# Swapping residues in a minibinder against ThiS

The target is the bacterial thiamine biosynthesis protein ThiS: MKILLNGVEKSFDFDSITIKDLTTLISIDRETIVAELNGEIVASEEFGNVTIKDGDKLELIRFVGGG

The starting design is an 85-residue helical minibinder: SLGAELSFLTRRQRGFLLRFGRRMTEKFAEEKLREGEEFGRGNLEELKEEFVREFRRAFPHIASEEIVRGAVRELERAAEEYLRQ

Modelled complex:
């Protein structure tokens, strides 16, 4: 799988992954972020149900502490 | 100097909030039209109330009072854009 993650190409050895499992894999605290997948805003409760596949564009935006 | 009052939000954070505000404004306006009504400035308070409920539902972990206020400000920008077209 090859995706754009925050504008940077990332390659993985699997064909798809949920947003939830991707955040675990790359050690991002889900409690700190919001997500857009291909321009669609994804509610936090959907992270376990929404899958990322080859060619997708994912934006993860951190909202924890300004500083 | 404009951003000084809410400068804790980054450009990326404000951009996300504006896009969410645009989606919510469009959805709200479409619902008004389906009810046989028009969306206008008289609906802004109802729009804000619905927006805050949906924001807290969709993003409970980031919905502090400060972030919600910033999100409402971006929603107001989105609503003004919509009303000007």
């Amino acid at each position: 799988m090859k995706i754009l993650l925050n504008g940077v190409e990332k390659s993985f050895d699997f064909d798809s992954i949920t947003i939830k499992d991707l955040t675990t894999l790359i050690s991002i605290d889900r409690e700190t972020i919001v997500a857009e997948l291909n321009g669609e805003i994804v509610a936090s409760e959907e992270f376990g149900n929404v899958t990322i596949k080859d060619g997708d564009k994912l934006e993860l935006i951190r909202f924890v502490g300004g500083g | 100097s404009l951003g000084a009052e809410l400068s804790f939000l980054t450009r990326r954070q404000r951009g996300f909030l504006l896009r969410f505000g645009r989606r919510m404004t469009e959805k709200f306006a479409e619902e008004k039209l389906r009810e046989g009504e028009e969306f206008g400035r008289g609906n802004l308070e109802e729009l804000k109330e619905e927006f805050v409920r949906e924001f807290r539902r969709a993003f409970p972990h980031i919905a502090s009072e400060e972030i919600v206020r910033g999100a409402v400000r971006e929603l107001e920008r989105a609503a003004e854009e919509y009303l000007r077209q």

The site combines a hydrophobic patch of the target (V34, I41, I61, F63) with a rim of glutamates (E31, E36, E40, E45, E59). The binder meets it mainly with helix 2, the end of helix 3 and the following loop.

All structures and binding changes here are computed predictions, not observations. Each candidate is compared with the parent sequence, the best design up to that point.

## R19K

The interface after R19K is predicted to be more stable. In helix 2, the binder's R19 packs against target E36 and forms a salt bridge with it. Lysine does the same, while also touching target I41 and hydrogen-bonding to the backbone of G39. Its slimmer tip may fit this edge better. The candidate becomes the parent sequence.

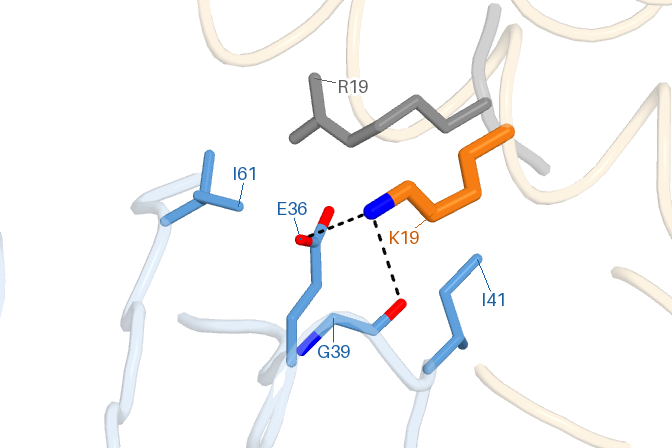
R19K beside target E36, G39 and I41, with the old side chain gray, the new one orange and target residues blue. The close-ups each come from a single predicted structure, whose polar contacts are dashed; the text follows the consensus of the predictions, so the two can differ.

## L9V/H61T

L9V/H61T is probably neutral for predicted binding. Neither leucine nor valine at binder loop position 9 makes steady contact. The loop residue H61 hydrogen-bonds to target S44 and the I33 backbone. Threonine bonds to the backbone of target E31 instead and still packs against that residue, perhaps an even trade. The parent sequence stays.

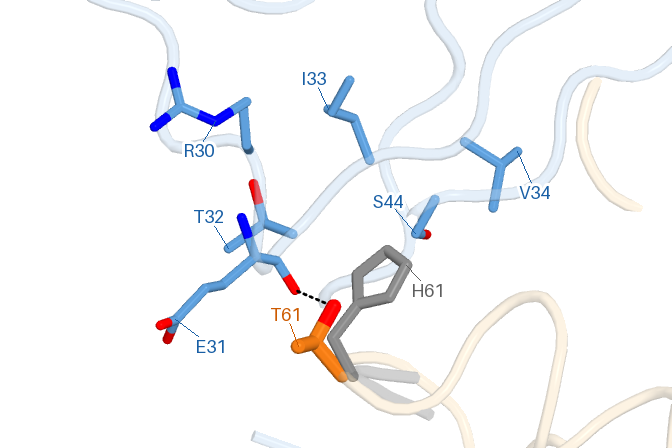
H61T near target E31, I33 and S44.

## R12E/K19R/I67T/A78V

R12E/K19R/I67T/A78V is worth a look because it sharply impairs modelled binding. In helix 2, the binder's R12 forms a salt bridge with target E59 and hydrogen bonds with N6 and the L60 backbone. Glutamate loses these and may be repelled by E59, while K19R undoes the earlier gain. In helix 4, T67 still touches target F63, and position 78 stays clear of the target. Charge reversal is a likely culprit, but it is not tested alone.

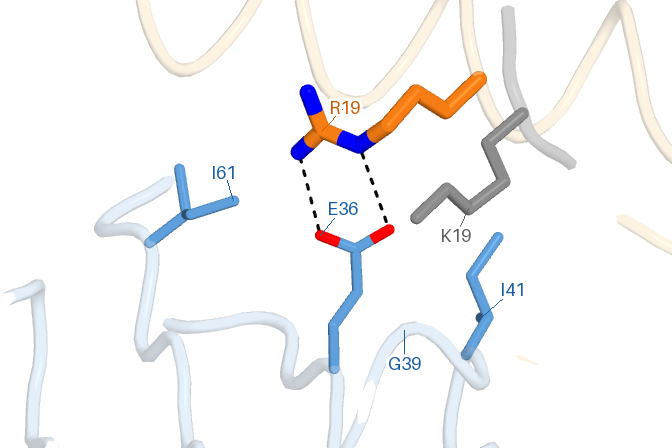
K19R beside target E36, G39 and I41.

## A58G/I67P

The computed interface after A58G/I67P is far less stable, and no reliable pose emerges. In the parent sequence, A58 of helix 3 rests on target A43 and hydrogen-bonds to S44 through its backbone, while I67 packs against target F63. Glycine and proline both tend to destabilize helices, so either swap could be responsible.

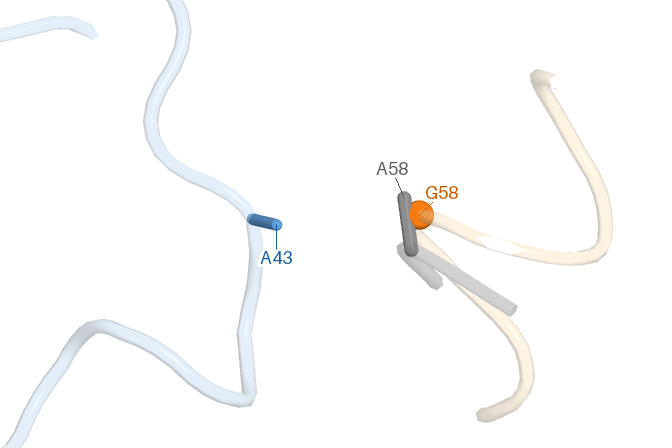
A58G next to target A43.

## L17V/H61N

The prediction makes L17V/H61N a worse binder. In helix 2, V17 still touches target F63, as leucine does. N61 keeps histidine's contacts and adds a hydrogen bond to the backbone of target R30. These contacts do not explain the decline, though valine's shorter reach and lower helix propensity might.

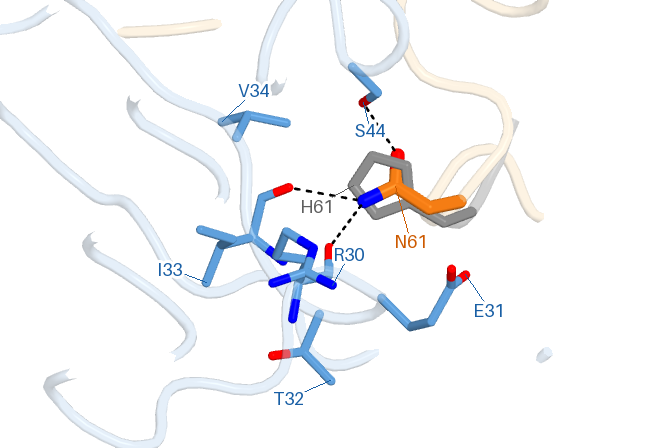
H61N among target R30, E31, I33 and S44.

## A58N/H61E

A58N/H61E merits attention because it weakens predicted binding. The binder's N58 preserves alanine's contacts with target A43 and S44. E61 loses the hydrogen bond to the target's I33 backbone and puts a negative charge against target E31. That may be unfavorable, although the two swaps cannot be separated.

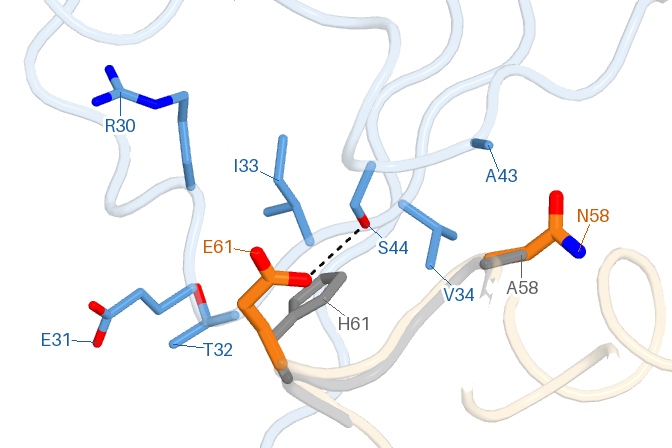
H61E and A58N near target E31, I33, A43 and S44.

## Q13R/I62L

After Q13R/I62L, the interface is expected to be much less stable, and its placement becomes uncertain. The binder's Q13, in helix 2, normally hydrogen-bonds to the backbone of target R62 and lies against F63. Its loop residue I62 packs on target V34 and F63. Arginine may be too long, or leucine the wrong shape.

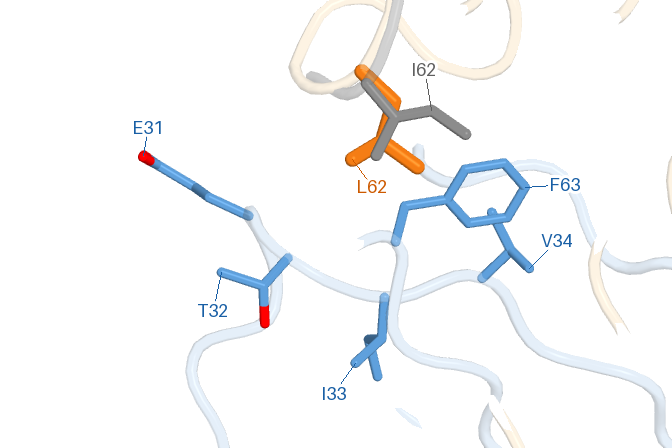
I62L beside target V34 and F63.

## S64T

S64T probably leaves predicted affinity unchanged. The binder's loop serine only grazes target G66, and threonine makes no steady contact, so this peripheral position seems to contribute little. The parent sequence still carries only R19K.

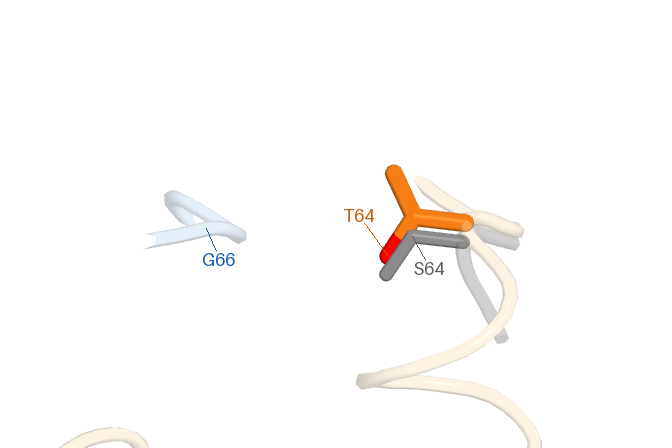
S64T near target G66.

## I62Q/G70A

I62Q/G70A deserves a look because it improves modelled binding. Glutamine keeps isoleucine's packing on target V34 and F63 and adds hydrogen bonds to the backbones of target E31 and F63. A70 makes no steady contact but may stiffen helix 4.

Elsewhere, the binder's L9 now reaches target F63, while its R12 loses the bond to target L60 and its F59 loses contact with V34. Either swap could supply the gain, and both enter the parent sequence.

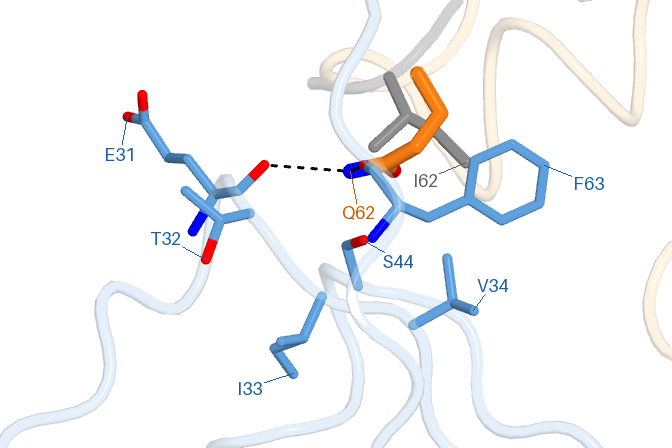
I62Q among target E31, V34 and F63.

## R23S/A58T

The predicted interface after R23S/A58T is far less stable, with no dependable pose. Serine cannot replace the salt bridge from the binder's R23, in helix 2, to target E40. Threonine brings a branched side chain to the close approach to target A43. Both could cost something.

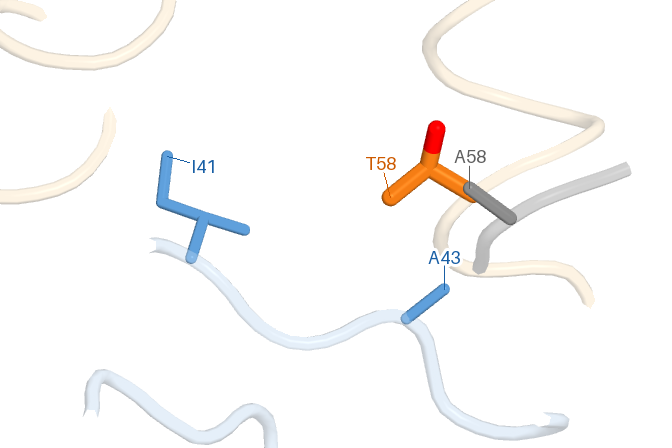
A58T beside target I41 and A43.

## H61Y/I67M

H61Y/I67M is computed to bind about as well as the parent sequence, which stays. Tyrosine retains histidine's packing on target E31 and adds packing on S44. Methionine keeps target F63 but loses G65, which isoleucine touches in this parent sequence. Small gains and losses may cancel.

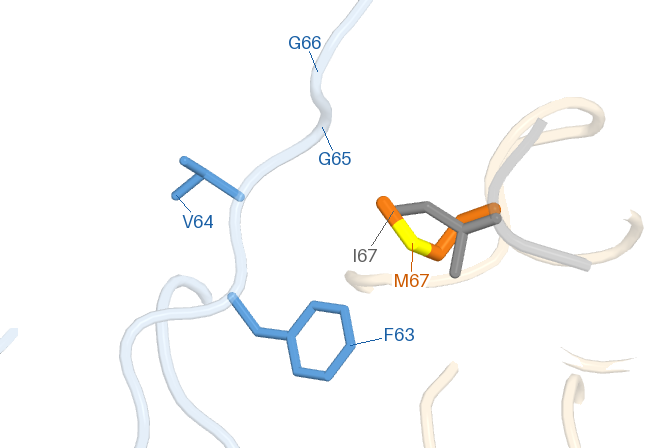
I67M near target F63 and G65.

## K19E/A58V

K19E/A58V is instructive because it greatly impairs predicted binding, leaving no trustworthy pose. Glutamate replaces the lysine paired with target E36, presumably turning attraction into repulsion. Valine may also crowd target A43, but its share of the loss is unknown.

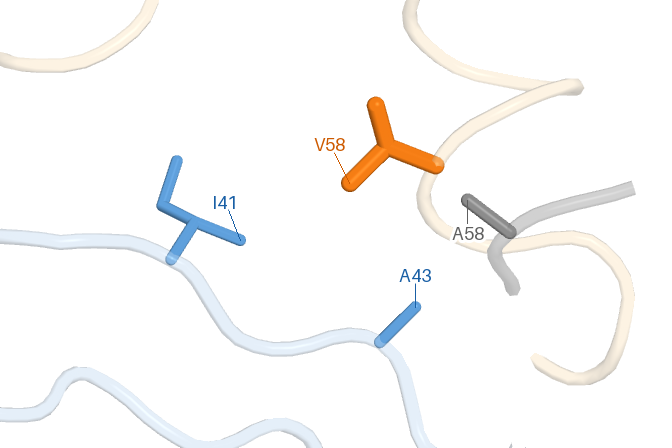
A58V beside target I41 and A43.

## F16Q/A58Y

The modelled interface after F16Q/A58Y is much less stable, and the binder finds no convincing position. F16, in helix 2, sits at the center of the site against target V34, E36, I41, I61 and F63. Glutamine is a poor substitute for that nonpolar ring, and tyrosine may not fit where alanine meets target A43.

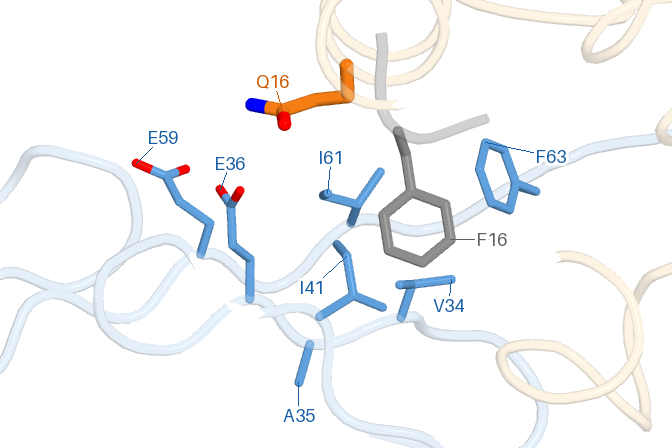
F16Q among target V34, E36, I41, I61 and F63.

## P60R

P60R is predicted to be a far worse binder, without a reliable pose. The binder's P60 only brushes target S44, so lost contact hardly explains this. Proline may instead shape the loop after helix 3, positioning its neighbors against the target.

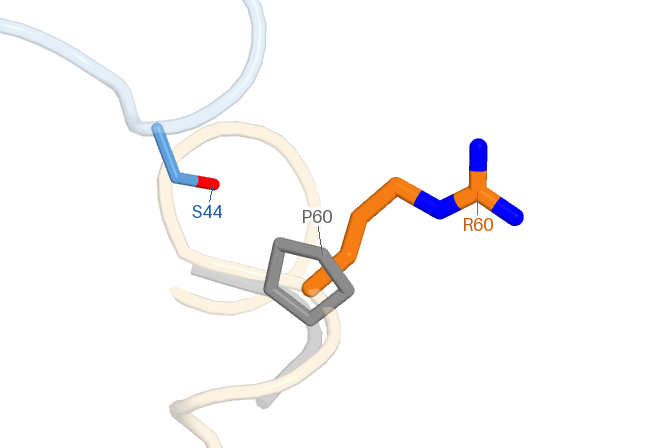
P60R near target S44.

## F20M

F20M is worth examining because it sharply reduces computed binding. The binder's F20, in helix 2, packs on target I41, whereas methionine makes no steady contact. The binder's K19 also loses touch with target I41 and G39, and new packing by the binder's F59 on V34 and V42 does not compensate. A rigid ring may hold this edge together better than a flexible chain.

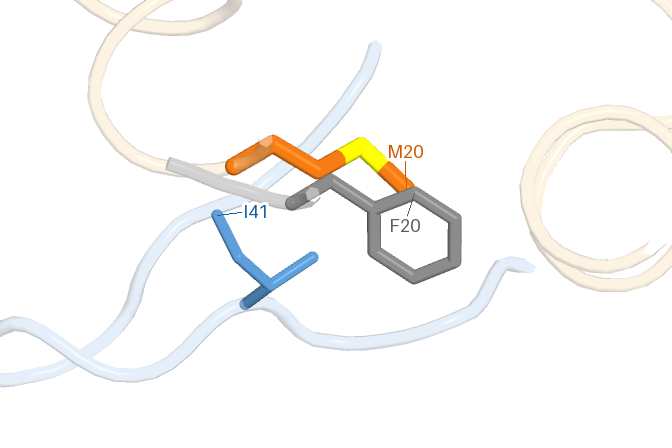
F20M beside target I41.

## L17Q/H61M

The interface after L17Q/H61M is expected to be far less stable. Q17 still touches target F63 and M61 still touches target E31, but the binder shifts. Its Q13 hydrogen-bonds to the backbone of target V64 instead of R62, and its A58 leaves target A43. A polar residue may sit poorly against F63, though H61M could contribute.

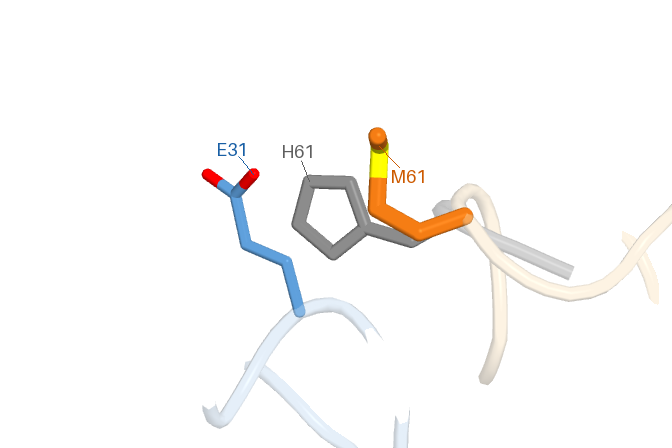
H61M next to target E31.

## L17V

L17V alone gives a far worse binder by prediction, and no pose is well supported. Valine may be too short to replace leucine against target F63, or may unsettle helix 2. This suggests that it also contributed to the milder decline of L17V/H61N, made on an earlier parent sequence.

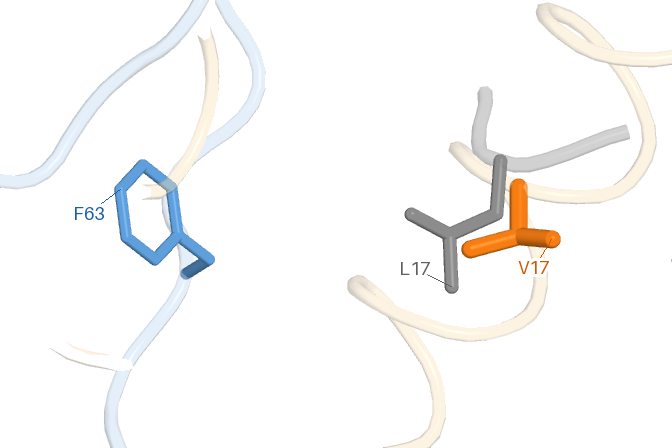
L17V beside target F63.

## F16K

F16K repays a look because it severely weakens modelled binding, with no dependable pose. Although target E36 and E59 are nearby, the binder's F16 mostly covers nonpolar side chains. Lysine would probably bury a charge while giving up the ring's broad packing.

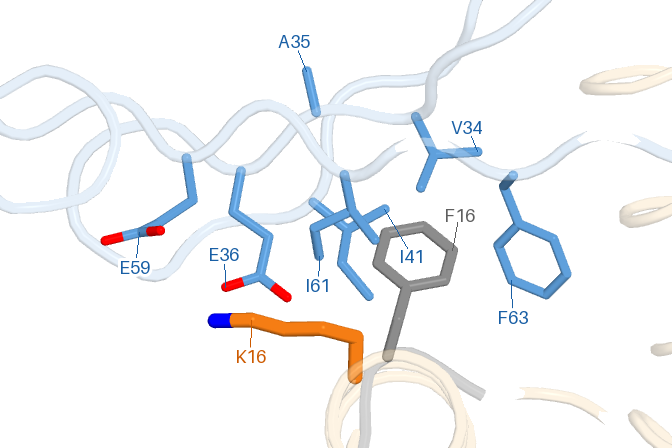
F16K, laid onto the earlier design's pose, among target V34, E36, I41, I61 and F63.

## G15N/E31K/S64T/E74L

The interface after G15N/E31K/S64T/E74L is predicted to be more stable. Binder positions 15 and 31 in helix 2, and 74 in helix 4, make no steady target contact before or after. T64 packs on target G65 where serine now touches G66, and the binder's F59 regains target V34.

The contacts explain little, and S64T alone was neutral on an earlier parent sequence. Replacing a helical glycine may steady the fold, and removing two glutamates may suit this acidic site. No single swap can be credited, and all four are kept.

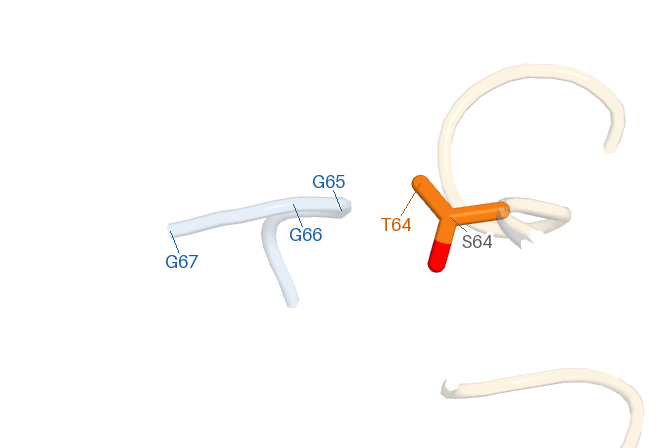
S64T near target G65, G66 and G67.

## The resulting design

The best design carries G15N/R19K/E31K/I62Q/S64T/G70A/E74L. It is predicted to bind far better than the starting design, with a confidently modelled interface.

Its sequence is: SLGAELSFLTRRQRNFLLKFGRRMTEKFAEKKLREGEEFGRGNLEELKEEFVREFRRAFPHQATEEIVRAAVRLLERAAEEYLRQ

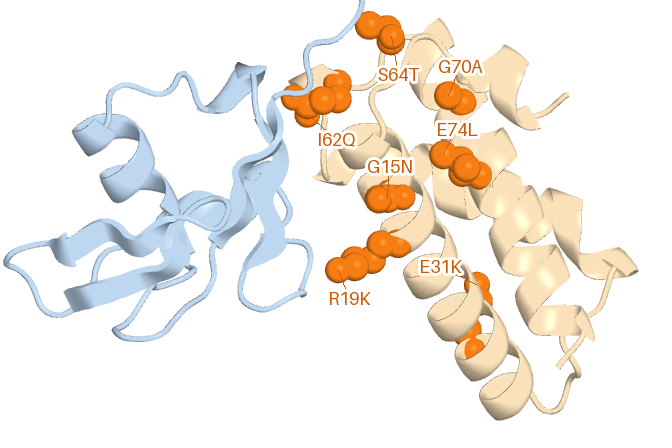
The final complex, with the target pale blue, the binder pale orange and side chains that differ from the start as orange spheres.

## What this target wants

The predictions favor a hydrophobic center on helix 2: F16 over the target's nonpolar patch, F20 on target I41 and L17 on target F63. The binder's L9, F59 and I67 extend that packing. Lysine at 16, valine at 17 and methionine at 20 each fare badly alone.

Around the center, the models favor positive side chains facing the target's glutamates. The binder's R12, K19, R23 and R57 pair with target E59, E36, E40 and E45, respectively. Lysine outperforms arginine at 19, and candidates with glutamate at 12, 19 or 61 all decline, though each carries other swaps.

The best design also uses glutamines at binder positions 13 and 62 to combine packing with hydrogen bonds to the target's backbone. P60 appears important despite its slight contact. Alanine is the safest choice at 58, since every replacement appears in a poorer candidate, although none is tested alone. Binder positions 61 and 64 look more forgiving, as does methionine at 67, making them the likelier places to vary without losing predicted binding.